# Shaping a minibinder against a Caenorhabditis bovis galectin

The binder covers two exposed strand edges near the C-terminus of a galectin from Caenorhabditis bovis, along with the largely hydrophobic side chains between them. Strands 2 and 3 of the 66-residue minibinder pair with these edges through backbone hydrogen bonds. All structures and binding effects described here come from computation, not measurement.

Target sequence: MADGDEFIITAKLFEQNQLSRARALFELYSSSGAIILHFRHDFETPSQKKKIVLNSWSVWGWGNELHHASPFKPGQHVKIHVKKLGDIYEITLTDGVVLTFPHRFSDTQNPTSFYYLGDWTFSKIQMICAKRNSESE

Starting binder: MSNALRIHYDAETNAFDIDMDEDFSGTVTVEIIFEDDGITVRVTADEPVDVTVESEDGKVSVEIEQ

Structure prediction before any mutation:
């Protein structure tokens, strides 16, 4: 995933009575096995507040977590749009909320795979390779 | 130089691996659509491409060559 590339998922979160893990997540990995972007929605439960967690992982362990209020609700159809913009990932959620997450690795360590898990079902994944532009390299 | 984009999906692990050759260029959109009885792959490109899709035992491979 290079600068300007986009990754879009369309999914349906499980209904409250269908929750198993009470979380829905995806991760972008580098070829070295580092987690460049961990995105997790935590469902509301008696023991857990609803939130979004962003982080990274390397051989040195997890980085600093970033927390955000989650706009997602059980049973909702959601769209999550990730765009790589140099030193950051711009993450646009279904309701238009925009989150940012820093690229915490070298310029040569870029996402090459992704993984998803938890209480959602994906209906579509879009991968958009950006056209090179001589003006904004 | 090679101009291929390769995508491998494994339903057992819910993992996608993306392998893009050096300077794969132009606008290419790959949609992977999960349906009740299978997976549909749609590729849209600004320039002519060759698309190969293979599917077996919960694994899908897509190769897009410029």
């Amino acid at each position: 995933m290079a600068d300007g590339d986009e990754f879009i998922i369309t999914a349906k979160l499980f209904e409250q009575n269908q929750l198993s893990r009470a979380r829905a997540l995806f991760e972008l990995y580098s070829s070295s096995g580092a987690i460049i972007l961990h995105f997790r929605h935590d469902f509301e439960t008696p023991s857990q507040k609803k939130k979004i967690v962003l982080n990274s992982w390397s051989v040195w362990g997890w980085g600093n977590e970033l927390h955000h209020a989650s706009p997602f609700k059980p049973g909702q159809h959601v769209k999550i749009h990730v765009k790589k913009l140099g030193d950051i990932y711009e993450i646009t959620l279904t309701d238009g909320v925009v989150l940012t997450f820093p690229h915490r690795f070298s310029d040569t360590q870029n996402p090459t795979s992704f993984y998803y898990l938890g209480d959602w079902t994906f209906s579509k994944i879009q991968m958009i390779c950006a056209k090179r532009n001589s003006e904004s390299e | 130089m090679s101009n291929a984009l390769r995508i491998h999906y494994d339903a057992e692990t819910n993992a996608f691996d993306i392998d893009m050759d050096e300077d794969f260029s132009g606008t290419v959109t790959v949609e992977i659509i999960f349906e009740d009885d299978g997976i549909t792959v749609r590729v849209t490109a600004d320039e002519p491409v060759d698309v190969t899709v293979e599917s077996e035992d919960g694994k899908v491979s897509v190769e897009i060559e410029q």

Each variant is made from, and compared with, the working design, meaning the best design so far.

## 1. Positions 20 and 25

The binder changes M to E at position 20 and S to D at position 25. M20, on strand 2, rests against target C129, while loop residue S25 has no stable partner. Predicted affinity is much higher, and this becomes the working design.

E20 keeps the C129 contact and forms a salt bridge with target R132, despite the target's negative D5 nearby. D25 only grazes target N133. The salt bridge is the likeliest cause, although neither mutation is tested alone.

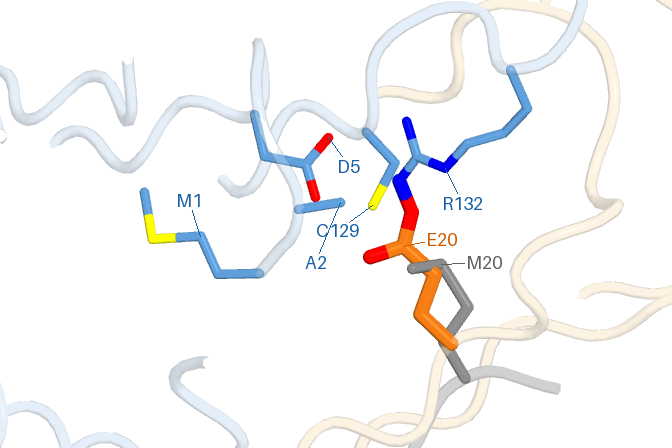
M to E at position 20, with the old side chain gray, the new one orange, and target M1, A2, D5, C129 and R132 blue. Here and below, any dashes link polar atoms that lie close in one sampled model; the discussion ignores those that don't recur across predictions.

## 2. Positions 18 and 27

This variant carries I to M at position 18 and T to I at position 27. I18, on strand 2, pairs with target T112 and touches M127; loop residue T27 hydrogen-bonds to the backbone of target K131. The variant is predicted to bind more weakly.

M18 keeps the same partners, but I27 has no hydroxyl for the K131 bond, which may contribute to the loss.

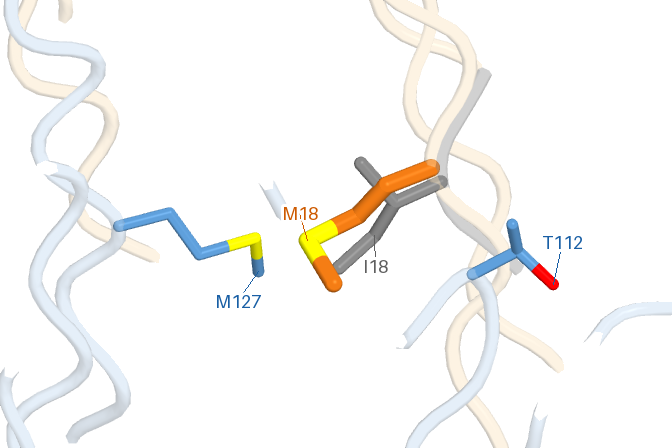
I to M at position 18, beside target T112 and M127.

## 3. Position 14

The mutation is N to G at position 14, on strand 2, where asparagine lies against target Y116 and bonds to its backbone through both main chain and side chain. The change is expected to reduce affinity sharply.

G14 loses these bonds and only brushes the target. Lacking a side chain, flexible glycine probably lets this end of the strand fray.

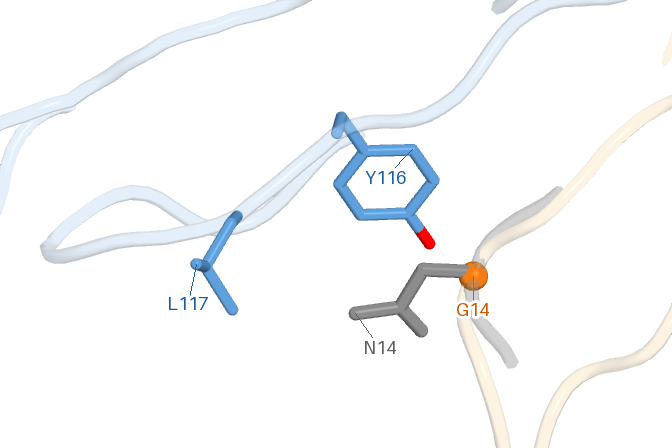
N to G at position 14, near target Y116 and L117.

## 4. Positions 7 and 34

I to V at position 7 accompanies F to Q at position 34. I7, on strand 1, touches target M127; F34, on strand 3, contacts target F122, S123 and I125. Predicted affinity is lower.

V7 still reaches M127. Q34 gains a hydrogen bond to the F122 backbone but leaves I125, and hydrogen bonds to target Y116 and S113 disappear elsewhere. Both mutations remove hydrophobic surface, a plausible cost.

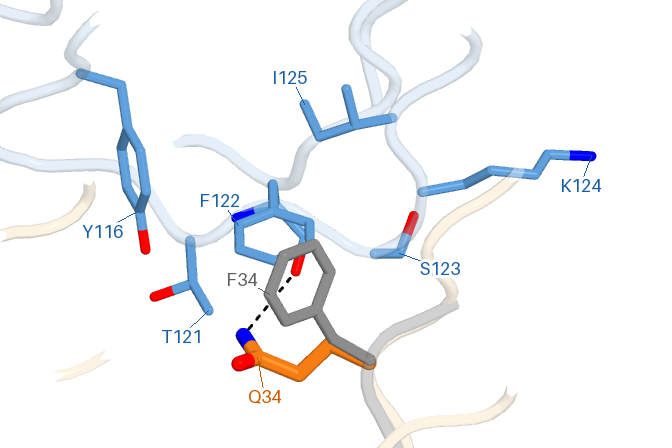
F to Q at position 34, with target F122, S123 and I125.

## 5. Position 18

Here the change is I to F at position 18, whose side chain touches only target M127. The variant is predicted to bind more tightly and becomes the working design.

F18 retains M127 and the backbone pairing, and also packs against target M1, F7, P111, T112 and S113. The broad ring appears to fill a recess that isoleucine leaves partly empty.

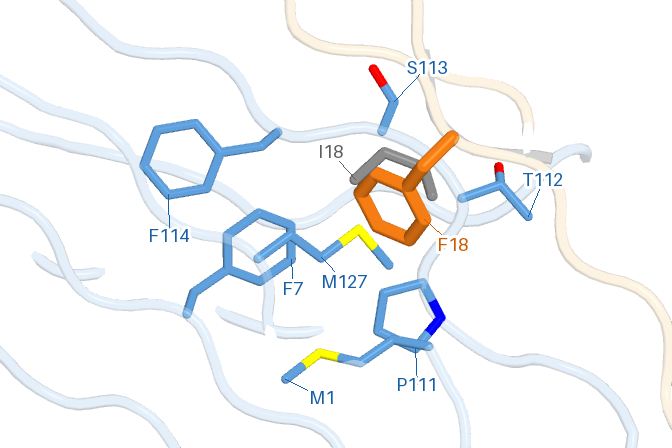
I to F at position 18, among target M1, F7, P111 and M127.

## 6. Positions 28, 30 and 31

Strand 3 receives V to M at position 28, V to H at position 30 and E to M at position 31. The valines pair with target C129 and M127, and E31 forms a salt bridge with target K124. Predicted affinity is far lower.

No reliable binding arrangement emerges, so new contacts cannot be assigned. A polar histidine near hydrophobic residues, or removal of the charge, could be responsible.

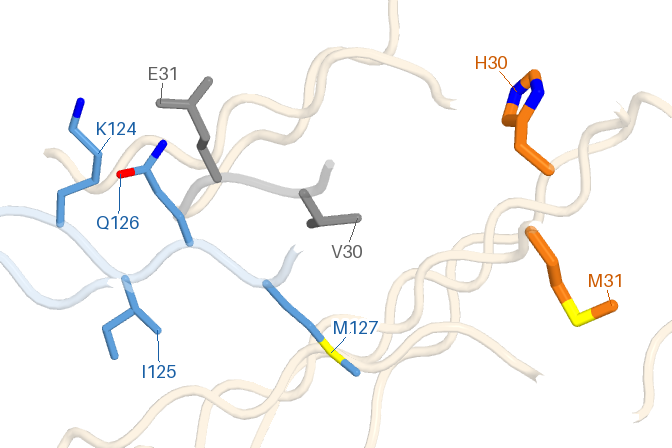
E to M at position 31 and V to H at position 30, overlaid on the earlier pose beside target K124 to M127.

## 7. Position 18

The mutation is F to M at position 18, where the ring sits among target M1, F7, P111 and their neighbors. It is expected to reduce affinity.

M18 retains only target T112 and M127. Hydrophobicity alone seems insufficient, since a slender, flexible chain covers less of the recess than a ring does.

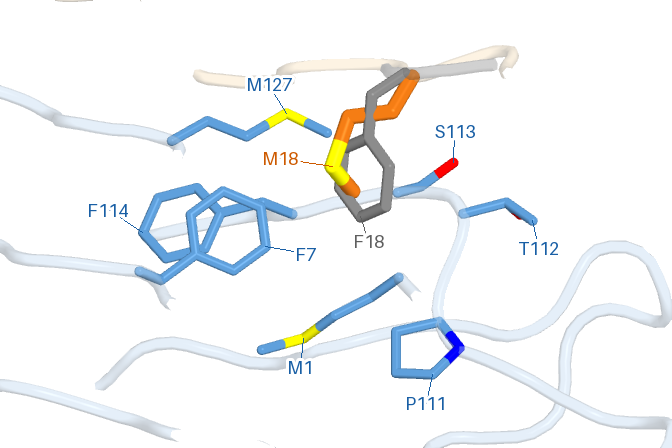
F to M at position 18, among target M1, F7, T112 and M127.

## 8. Positions 5, 15 and 16

This variant combines L to E at position 5, A to S at position 15 and F to N at position 16. L5, on strand 1, touches target C129. On strand 2, A15 grazes target F114, while F16 packs against F114 and I125. The variant is predicted to bind much more weakly.

Its placement on the target is uncertain. Burying polar groups at positions 5 and 16 would probably be costly, because they must shed water.

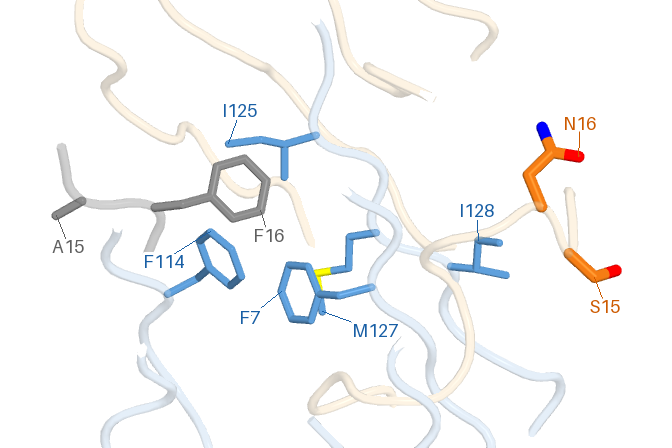
F to N at position 16 and A to S at position 15, overlaid on the earlier pose near target F7, F114 and I125.

## 9. Position 16

The binder changes F to L at position 16, replacing the ring that meets target F114 and I125. Predicted affinity is higher, and the working design takes up the mutation.

L16 keeps I125 and the backbone bond to F114, while its side chain trades F114 for target F7. Leucine may fit this space better while remaining hydrophobic.

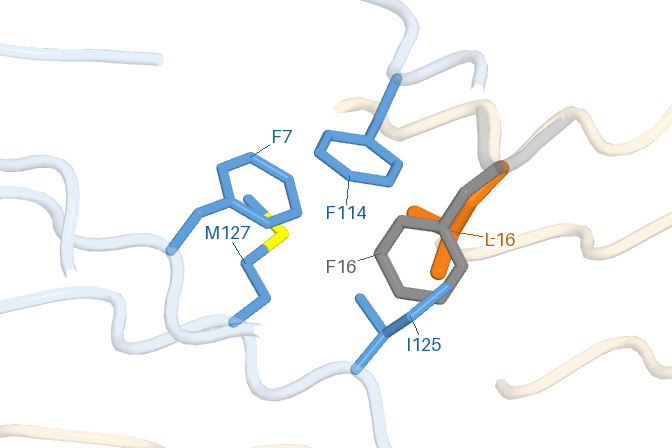
F to L at position 16, with target F7, F114, I125 and M127.

## 10. Positions 5 and 34

L to F at position 5 is paired with F to W at position 34. L5 contacts target C129, and F34 lies along target F122 to I125. Together the mutations are expected to reduce affinity greatly.

W34 keeps the same partners, but F5 loses C129, and binder L16 parts from target F7. The added bulk may shift the binder's seating.

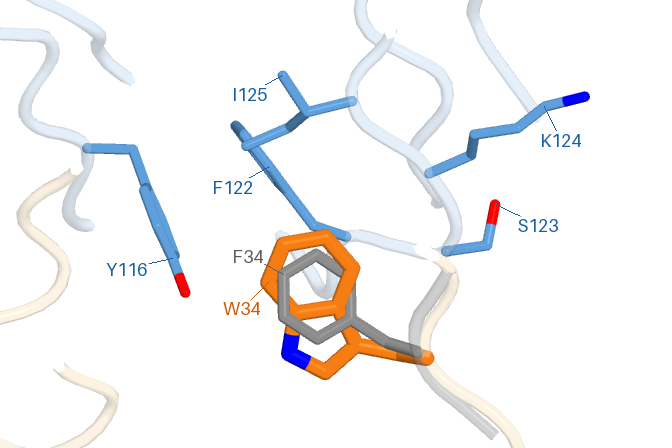
F to W at position 34, beside target Y116 and F122 to I125.

## 11. Positions 14 and 27

The mutations are N to Y at position 14 and T to Y at position 27. N14 bonds to target Y116, and T27 now touches target A130. Predicted affinity is much lower.

Y14 preserves the strand pairing but loses the side-chain bond to the Y116 backbone, and Y27 moves to target I128. As with glycine, losing asparagine's short amide plausibly matters, though position 27 may share the blame.

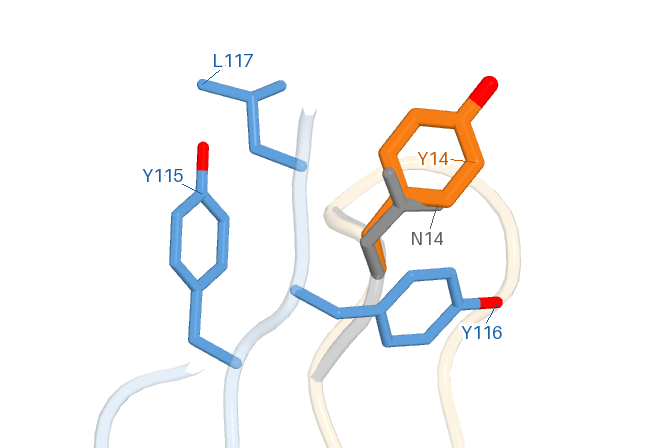
N to Y at position 14, with target Y115, Y116 and L117.

## 12. Positions 24, 28 and 34

This variant has F to Q at position 24, V to I at position 28 and F to I at position 34. Loop residue F24 has no lasting contact, V28 pairs with target C129, and F34 lies along target F122 to I125. The combination is expected to enhance affinity and becomes the working design.

Q24 hydrogen-bonds to target R132 and the backbones of C129 and A130. I28 and I34 keep their strand pairing, and I34 still touches I125. The anchored loop is a likely explanation, but its effect is not isolated.

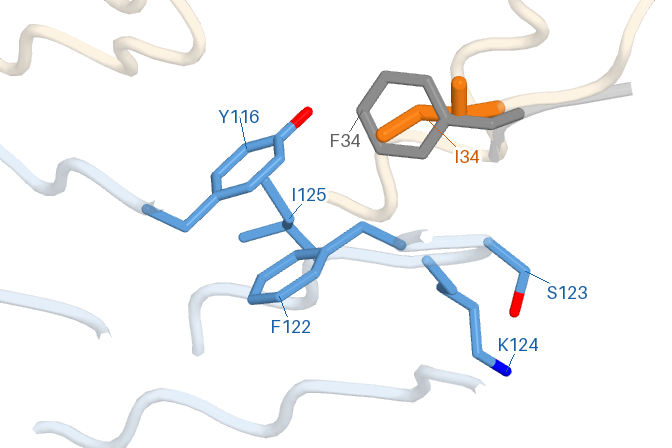
F to I at position 34, beside target Y116 and F122 to I125.

## 13. Positions 14, 15 and 16

Strand 2 takes N to I at position 14, A to Q at position 15 and L to V at position 16. N14 bonds to target Y116, A15 skims target F114, and L16 contacts target F7 and I125. The variant is predicted to bind far more weakly.

I14 touches Y116 without hydrogen bonds, Q15 hardly engages, and V16 reaches neither F7 nor I125. Lost bonding and looser packing probably combine.

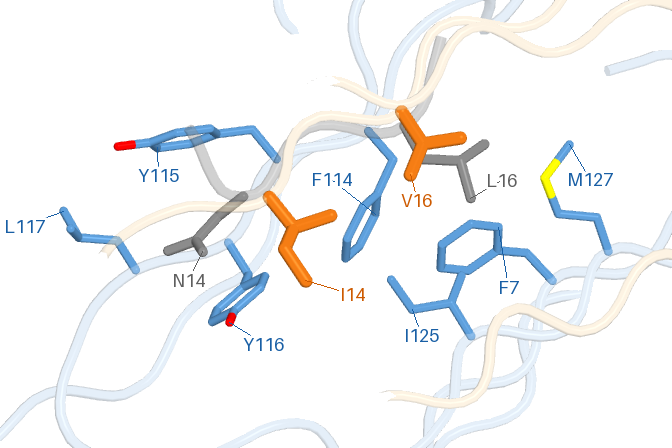
L to V at position 16 and N to I at position 14, with target F7, F114, Y116 and I125.

## 14. Positions 5 and 18

L to I at position 5 comes with F to A at position 18. L5 meets target C129, and F18 occupies the recess by target F7 and P111. Predicted affinity is far lower.

I5 keeps its contact, whereas the side chain of A18 touches only target M127. The emptied recess is the more likely cause.

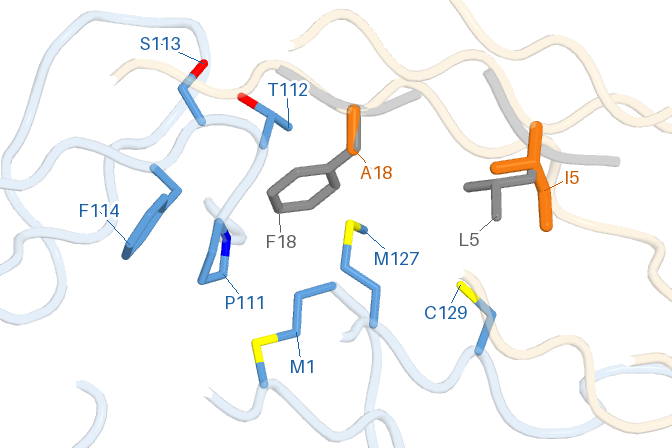
F to A at position 18 and L to I at position 5, near target P111, M127 and C129.

## 15. Position 18

The single mutation is F to I at position 18, whose ring spans target M1, F7, P111 and M127. The variant is predicted to bind more weakly.

I18 holds only M127 and the backbone bond to target T112. This mirrors variant 5 and supports a preference for the ring.

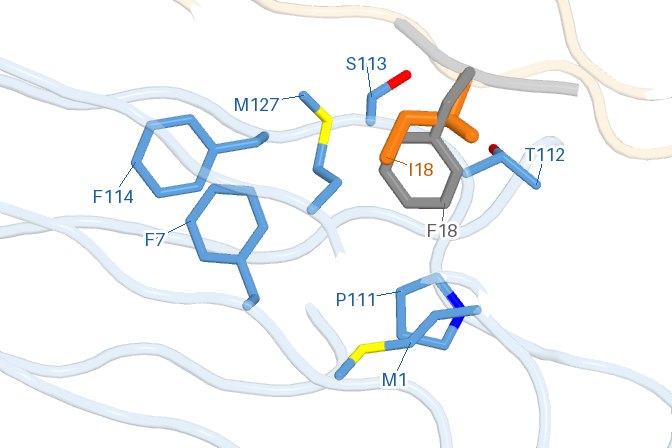
F to I at position 18, among target M1, F7, P111 and M127.

## 16. Positions 14, 24 and 34

The changes are N to G at position 14, Q to A at position 24 and I to Y at position 34. N14 bonds to target Y116, Q24 to target C129, A130 and R132, and I34 touches target S123 and I125. The set is expected to reduce affinity markedly.

Y34 adds contact with target F122 and K124, but G14 and A24 lose their hydrogen bonds, which probably outweighs any packing gain.

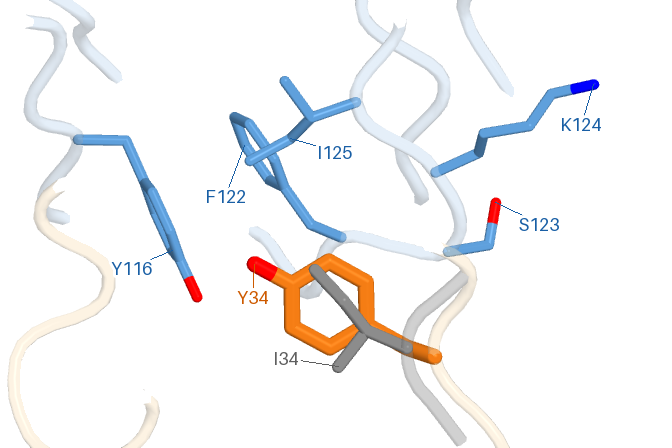
I to Y at position 34, beside target Y116 and F122 to I125.

## 17. Positions 15, 20 and 31

This variant carries A to I at position 15, E to D at position 20 and E to N at position 31. A15 grazes target F114, while E20 and E31 form salt bridges with target R132 and K124, respectively. Predicted affinity is essentially unchanged, and the working design stays.

Both bridges disappear, but I15 meets target Y115, and N31 hydrogen-bonds to target K124 and Q126. Gains and losses may cancel.

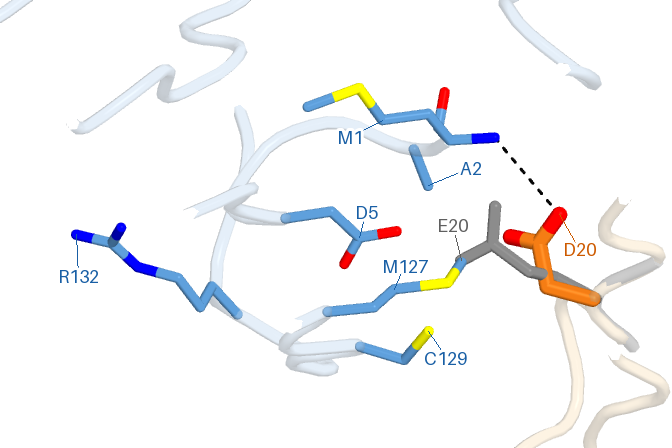
E to D at position 20, with target M1, D5, C129 and R132.

## What the target favors

The best design is variant 12, with far higher predicted affinity than the start and a confidently modelled interface. Its new residues are L16, F18, E20, Q24, D25, I28 and I34.

Final binder: MSNALRIHYDAETNALDFDEDEDQDGTITVEIIIEDDGITVRVTADEPVDVTVESEDGKVSVEIEQ

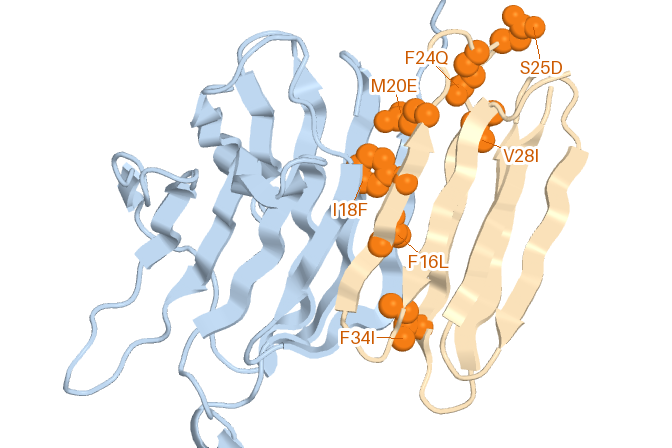
The final complex, with the target pale blue, the binder pale orange, and side chains that differ from the start as orange spheres.

The predictions favor a binder that pairs with both target strand edges and fits hydrophobic side chains between them. Single mutations give the firmest guidance: asparagine at position 14 to bond with target Y116, leucine at 16 against target F7 and I125, and phenylalanine at 18 to fill the recess.

Combined mutations suggest, less directly, glutamine at 24 and glutamate at 20 near target R132, although that salt bridge appears replaceable. They also point to moderately sized hydrophobic residues at 5, 28, 30 and 34. The predictions disfavor removing the amide at 14, shrinking 18, placing polar residues in the hydrophobic seam, and enlarging 5 and 34 together.